# Editing a nanobody against acylphosphatase

The target, an acylphosphatase from Chloroflexota: MTPNSELAAVRAVVQGRVQGVFFRASVCWRARELALSGYVRNLPGGEAVEVRAEGERNRLEQLVNYLHKGPPAARVKRVETDWSGHTGEYTGFNIRY

The starting nanobody, numbered sequentially along its chain: QVQLVESGGGSVQAGGSLRLSCAASGRTSSLAAMAWFRQAPGKERENVAVILLSGDGTYYAESVKGRFTISRDNAKNTVYLQMNSLKPEDTAVYYCAAVTSEDADFMTASGVSYWGQGTQVTVSS

In silico complex, binder last:
């Protein structure tokens, strides 16, 4: 048992130029590298993406750090996060439409 | 319609290098990303590397990071895979793939719009 191996969940809302730039696909790639589960989806209005992720707390923090950057064509203005307990409800990490 | 033609496959000893090419023709202005997948005998086709055609993003499978480089020619509809430090585990048919939508999950075969015919890479110990 190691420190920071605690399972957690996070919901992030990423605002900016984040739709139509492969943002969702790049988040999936990064989350799968980190062995996280959950999803990413576009939010109405064209300027935001929602991420829900579960896994080890340290790896979730790495994903959140990535969300501040995104793929090269993205322009992230803000990332809002809400942390919670792990539910185990997700299999894999997928784009949700 | 888009056609993808791979070249550069062959046999090499472990530690060697190969460079794959994929030439795209047809309605290539519709392409948003290109990728390489591979399929070893008895295994499912897996993503190896991706390049975004707008914005220059690249992504690599963990098993090939540091050894393989995906790139493209600025003036051509051609994508390359430079494969260095090859291992027997890299033996597979390598497929060029093209994606037309920024909404696609380019990590999975179901997100691919067009496939090439495949080129064999064989790495002997």
């Amino acid at each position: 048992m190691t420190p920071n191996s605690e399972l957690a969940a996070v919901r992030a809302v990423v605002q900016g130029r984040v739709q139509g730039v492969f943002f969702r696909a790049s988040v999936c790639w990064r989350a799968r590298e980190l062995a996280l589960s959950g999803y990413v989806r576009n939010l109405p209005g064209g300027e935001a993406v929602e991420v829900r992720a579960e896994g080890e707390r340290n790896r979730l923090e790495q994903l959140v750090n990535y969300l501040h950057k995104g793929p090269p064509a993205a322009r992230v203005k803000r990332v809002e996060t809400d942390w919670s307990g792990h539910t185990g409800e997700y299999t894999g990490f997928n784009i949700r439409y | 319609q888009v056609q993808l033609v791979e070249s550069g496959g062959g046999s090499v000893q472990a530690g060697g290098s190969l460079r794959l090419s994929c030439a795209a023709s047809g309605r290539t202005s519709s392409l948003a990303a290109m990728a390489w997948f591979r399929q070893a005998p008895g295994k499912e086709r897996e993503n190896v590397a991706v390049i975004l055609l707008s914005g220059d993003g690249t992504y690599y499978a963990e098993s090939v990071k540091g050894r393989f480089t995906i790139s493209r020619d600025n003036a051509k509809n051609t994508v390359y895979l430079q494969m260095n430090s090859l291992k027997p585990e890299d033996t597979a048919v390598y497929y060029c793939a093209a994606v037309t939508s920024e909404d696609a999950d380019f990590m999975t075969a179901s997100g691919v719009s067009y496939w090439g015919q495949g080129t064999q890479v064989t790495v002997s110990s």

Every structure and outcome here comes from computed predictions, with no affinity measured.

## A32K/E102A

How does A32K in CDR1 fare alongside E102A in CDR3?

The mutant scores above the starting design and becomes the parent sequence. K32 touches target F22, as alanine did. A102 keeps glutamate's contacts with target G20 and F22, adds V21, and forms a backbone-to-backbone hydrogen bond with F22. A small, uncharged residue may sit closer to this hydrophobic loop, though either edit could contribute.

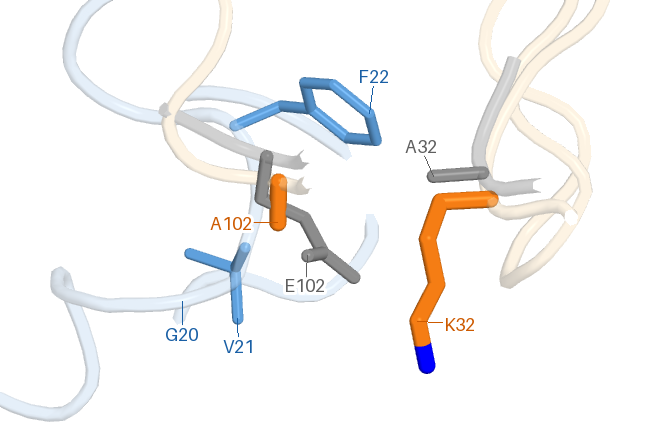
E102A and A32K beside target G20, V21 and F22, with old side chains gray, new ones orange and target residues blue. In every panel, a dashed line is a polar contact in that particular model; some don't hold up in repeat predictions, and the text doesn't count them.

## L52T/F106A

What follows from L52T in CDR2 and F106A in CDR3?

This pair scores below the parent sequence. T52 still meets target F22, but A106 only grazes it and loses phenylalanine's contact with target A25. Shrinking both side chains probably leaves too little nonpolar surface around the target's ring.

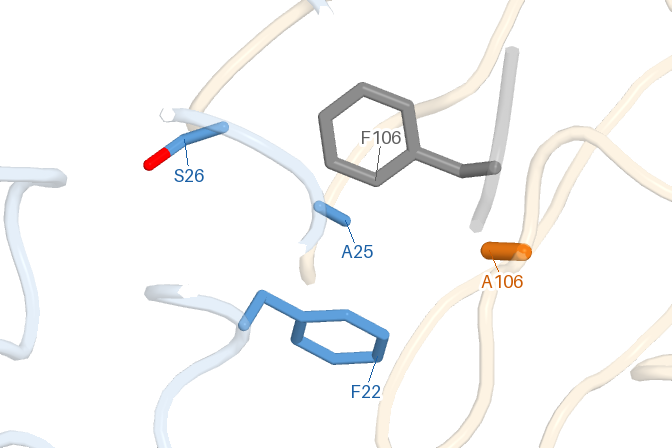
F106A near target F22, A25 and S26.

## Y59F/A102L

How do Y59F in CDR2 and A102L compare with the parent sequence?

They score far below it, with no reliable pose predicted. Y59 lay against target S26 and W29 and hydrogen-bonded to S26, and phenylalanine lacks its hydroxyl. Leucine might also crowd the target loop where A102 fits. The two explanations cannot be separated.

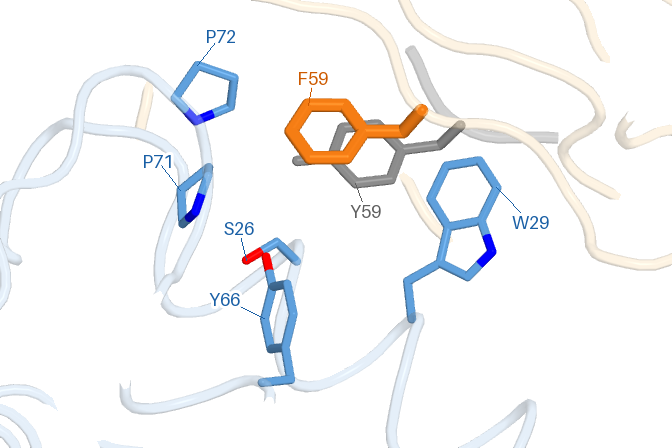
Y59F near target S26, W29 and P71.

## Y59W/F106N

Where does Y59W/F106N land?

Its score is below the parent sequence's. W59 keeps target S26 and W29 and reaches P71, but loses the hydrogen bond. Polar N106 merely brushes target A25 and leaves F22, suggesting that it substitutes poorly for a hydrophobic ring.

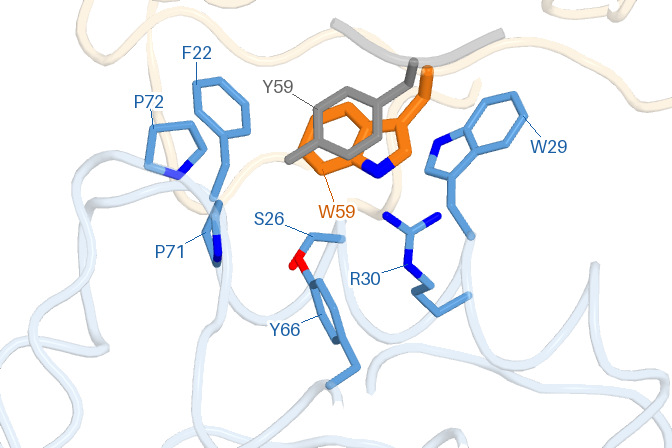
Y59W near target S26, W29 and P71.

## G57A/M107A

What happens with G57A in CDR2 and M107A in CDR3?

The mutant scores far above the parent sequence and replaces it. A57 rests on target P72, which glycine hardly reached, while A107 retains methionine's contact with target W29. The added methyl may fill a gap, and the shorter side chain may suffice beside tryptophan, but neither edit is tested alone.

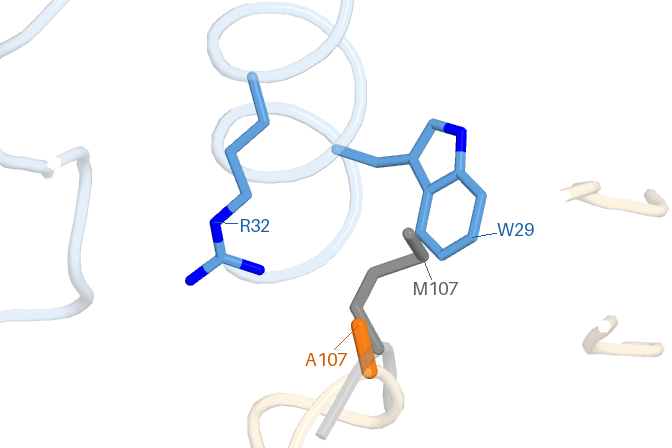
M107A beside target W29 and R32.

## L52I/D103G

How does L52I fare with D103G in CDR3?

The result scores far below the parent sequence. I52 maintains contact with target F22, and G103 preserves the backbone hydrogen bond to target Y97. The salt bridge to target R24 disappears with the aspartate. That is the likeliest cost, although glycine's flexibility or isoleucine's branching could matter.

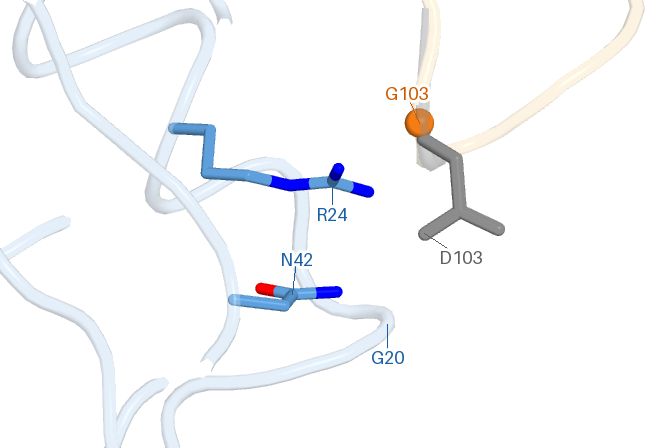
D103G near target G20, R24 and N42.

## Y59L/D103V

What comes of combining Y59L and D103V?

The combination scores far below the parent sequence and yields no dependable pose. Leucine cannot reproduce Y59's hydrogen bond to target S26, and valine cannot pair with target R24 as D103 does. Losing both polar links may explain the drop.

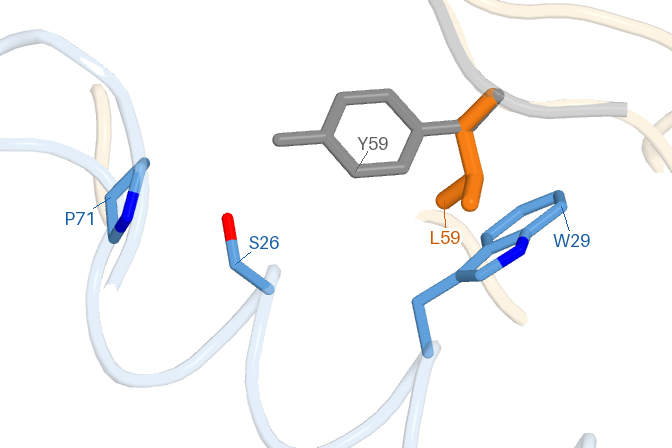
Y59L laid onto the parent sequence's pose, near target S26, W29 and P71.

## A33L/D105S

What is the effect of A33L in CDR1 with D105S in CDR3?

Together they score far below the parent sequence, and the binder's placement becomes uncertain. A33 already touched target F22, so leucine may not fit. Serine also removes the charge that paired D105 with target R32. Either could be responsible.

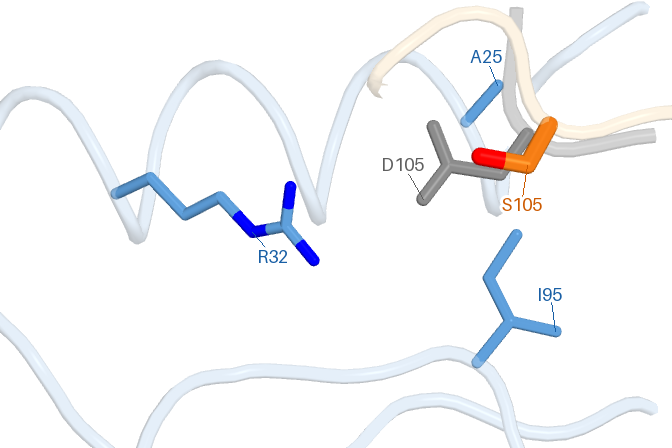
D105S near target A25, R32 and I95.

## S54A/V99I

How does S54A in CDR2 do with V99I in CDR3?

Scoring above the parent sequence, this mutant takes its place. A54 lightly touches target P72, whereas serine had no consistent partner. I99 meets target F22 as valine did, with one more carbon. Both edits plausibly improve the nonpolar fit.

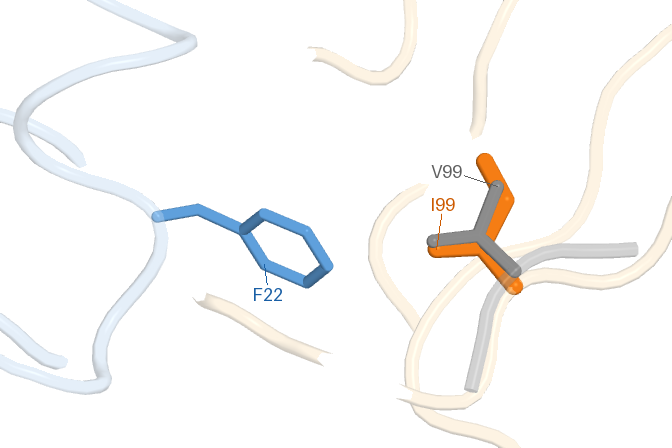
V99I beside target F22.

## I99T/S101G

What do I99T and S101G, both in CDR3, produce?

The mutant scores far below the parent sequence. Smaller, more polar T99 nearly loses target F22, which position 101 only skims before and after. Binder A102 loses target V21. Its backbone bond to F22, absent from the parent sequence's model, returns, and binder D105 reaches target I95, but these gains apparently cannot offset the looser packing.

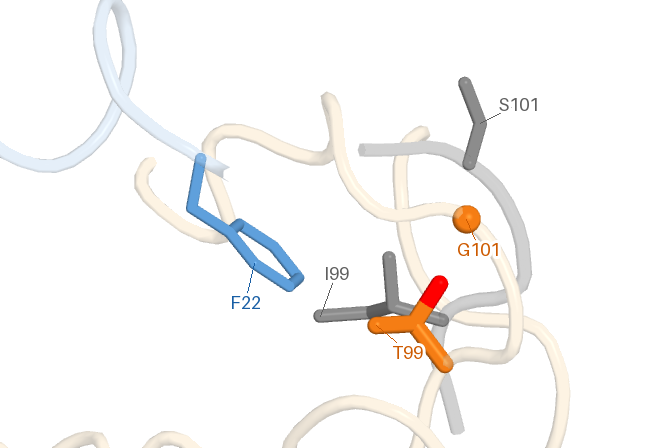
I99T and S101G beside target F22.

## S101Y/D105S

Where does S101Y/D105S stand?

It scores far below the parent sequence. Despite its size, Y101 still only grazes target F22. S105 gives up the salt bridge to target R32 for faint contacts with A25, I95 and Y97. Binder D103 trades its hydrogen bond to target Y97 for one to G20's backbone, and A102 regains its backbone bond to F22. Both mutants carrying D105S fall steeply, suggesting that the charge matters.

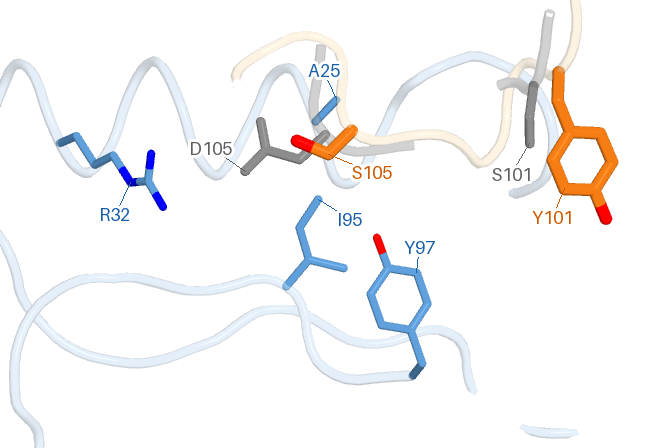
D105S and S101Y near target A25, R32, I95 and Y97.

## Y59K/S101A

How does Y59K/S101A compare?

This mutant scores below the parent sequence. K59 still lies along target S26 and W29, and A101 remains marginal to F22. Elsewhere, binder V50 gains target W29, but D103 loses its salt bridge to R24. Binder A102 recovers its backbone bond while losing its packing against target V21 and F22. The cost may come from this shift in CDR3.

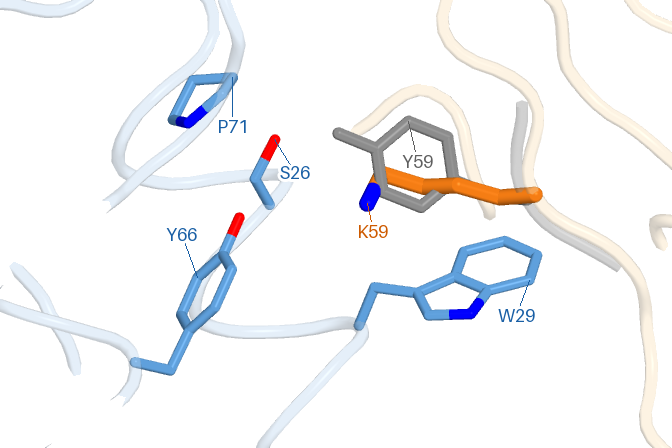
Y59K near target S26, W29 and P71.

## Y59H/S101D

What about Y59H together with S101D?

The score falls below that of the parent sequence. H59 keeps target W29 but loses S26, which binder F106 now touches. D101 stays at the edge of target F22, and A102 regains its backbone bond there. The smaller ring may cover the target helix less well, while the new charge finds no partner.

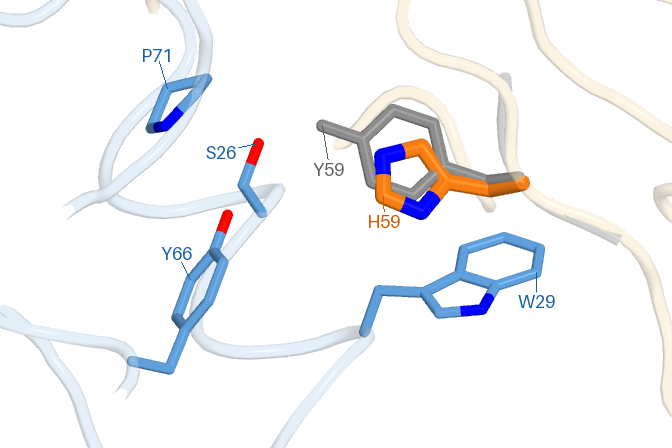
Y59H near target S26, W29 and P71.

## A104G/F106L

How do the CDR3 edits A104G and F106L fare?

They score about level with the parent sequence, which stays in place. L106 preserves phenylalanine's contacts with target F22, A25 and W29. G104 loses only a faint touch on F22, and binder V50 gains W29. Given the alanine and asparagine mutants, position 106 seems to need hydrophobic bulk more than aromaticity.

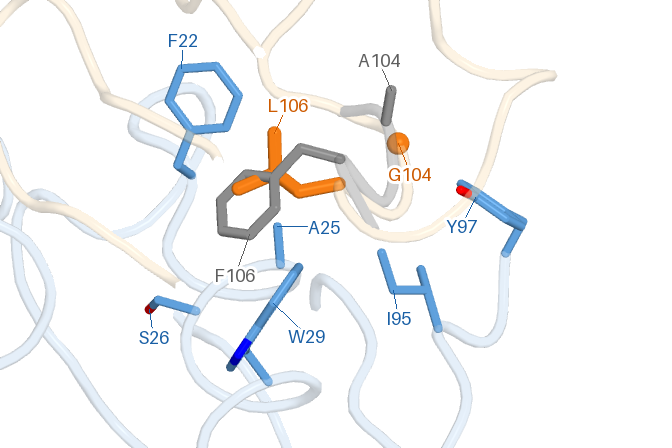
F106L and A104G near target F22, A25, W29, I95 and Y97.

## K32P/S101R

What results from K32P/S101R?

The pair scores below the parent sequence. P32 maintains contact with target F22, and R101, like serine, scarcely reaches it. However, binder A102 loses target V21 and D103 loses its salt bridge to R24. Proline's rigidity or the new positive charge near D103 might disturb the loops.

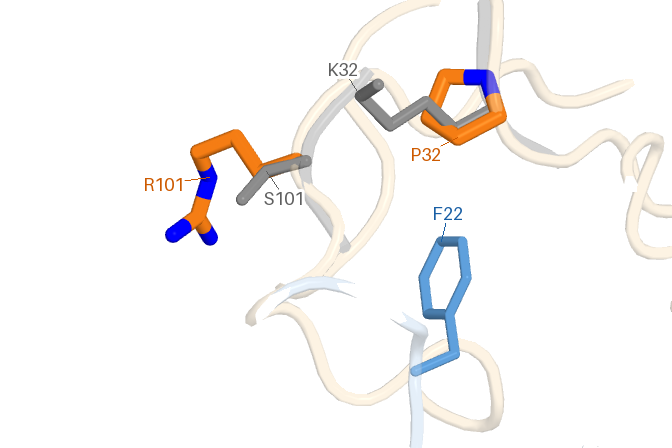
K32P and S101R beside target F22.

## L52F/Y59I

How does the CDR2 pair L52F/Y59I perform?

It scores far below the parent sequence. F52 keeps target F22 and adds P72, while I59 keeps W29 but loses S26. Binder F106 picks up target S26, and A102 regains its backbone bond to F22. These contacts do not explain so large a fall, though every mutant replacing Y59 has dropped.

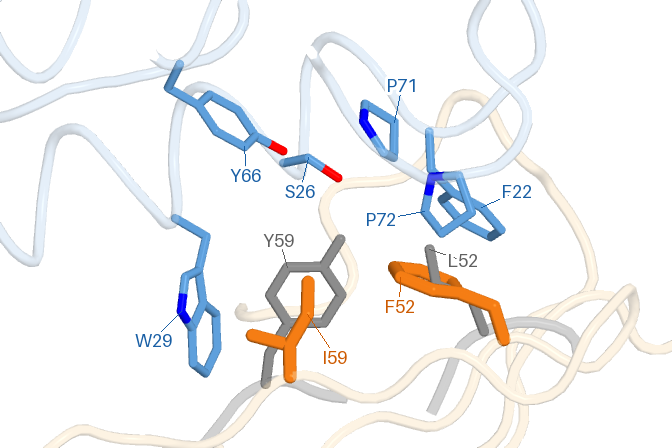
Y59I and L52F near target F22, S26, W29 and P72.

## A54S/A102S

What happens with A54S/A102S?

The mutant scores roughly the same as the parent sequence, which is retained. S54 gives up a slight contact with target P72. S102 preserves contacts with target G20, V21 and F22 and hydrogen-bonds to G20's backbone. Serine appears small enough here, and the reversion hints that V99I drove the earlier gain, although S102 could mask a loss.

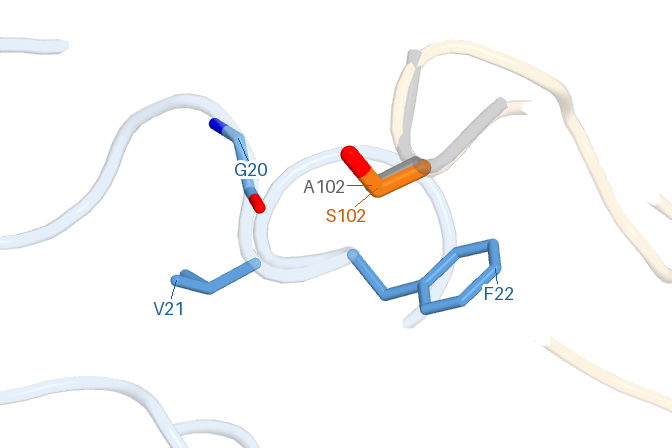
A102S beside target G20, V21 and F22.

## What this target wants

The best design carries A32K/S54A/G57A/V99I/E102A/M107A and scores far above the start, with a confidently predicted interface.

Its sequence: QVQLVESGGGSVQAGGSLRLSCAASGRTSSLKAMAWFRQAPGKERENVAVILLAGDATYYAESVKGRFTISRDNAKNTVYLQMNSLKPEDTAVYYCAAITSADADFATASGVSYWGQGTQVTVSS

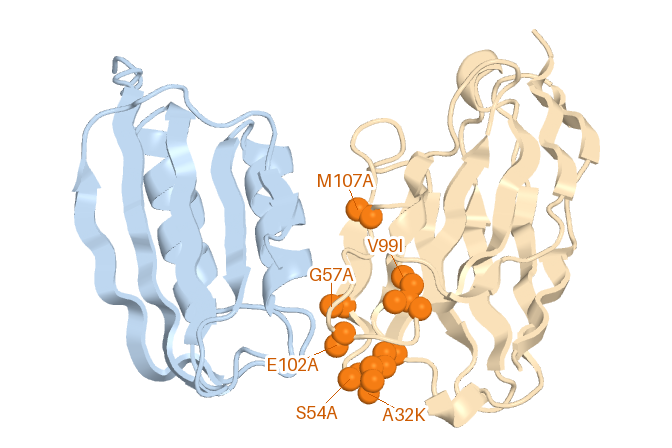
The final complex, with the target pale blue, the binder pale orange and side chains that differ from the start as orange spheres.

Because edits come in pairs, preferences at single positions are inferences. The predictions favor a close, largely nonpolar fit around target F22, supplied by binder K32, A33, L52, I99, A102 and F106. Position 106 accepts phenylalanine or leucine, and 102 alanine or serine. Alanine suits binder 57 against target P72 and binder 107 against W29, while Y59 covers target S26 and W29.

They also favor keeping binder D103 and D105 opposite target R24 and R32. In the framework, binder K65 pairs with target E33 and N47 touches W29, though neither is varied.

The predictions argue against removing either aspartate, replacing Y59 or L52, putting small or polar residues at 99 or 106, and placing leucine at 33 or 102. No mutant altering binder S101 scores as well as its parent sequence, so the predictions favor leaving that serine in place.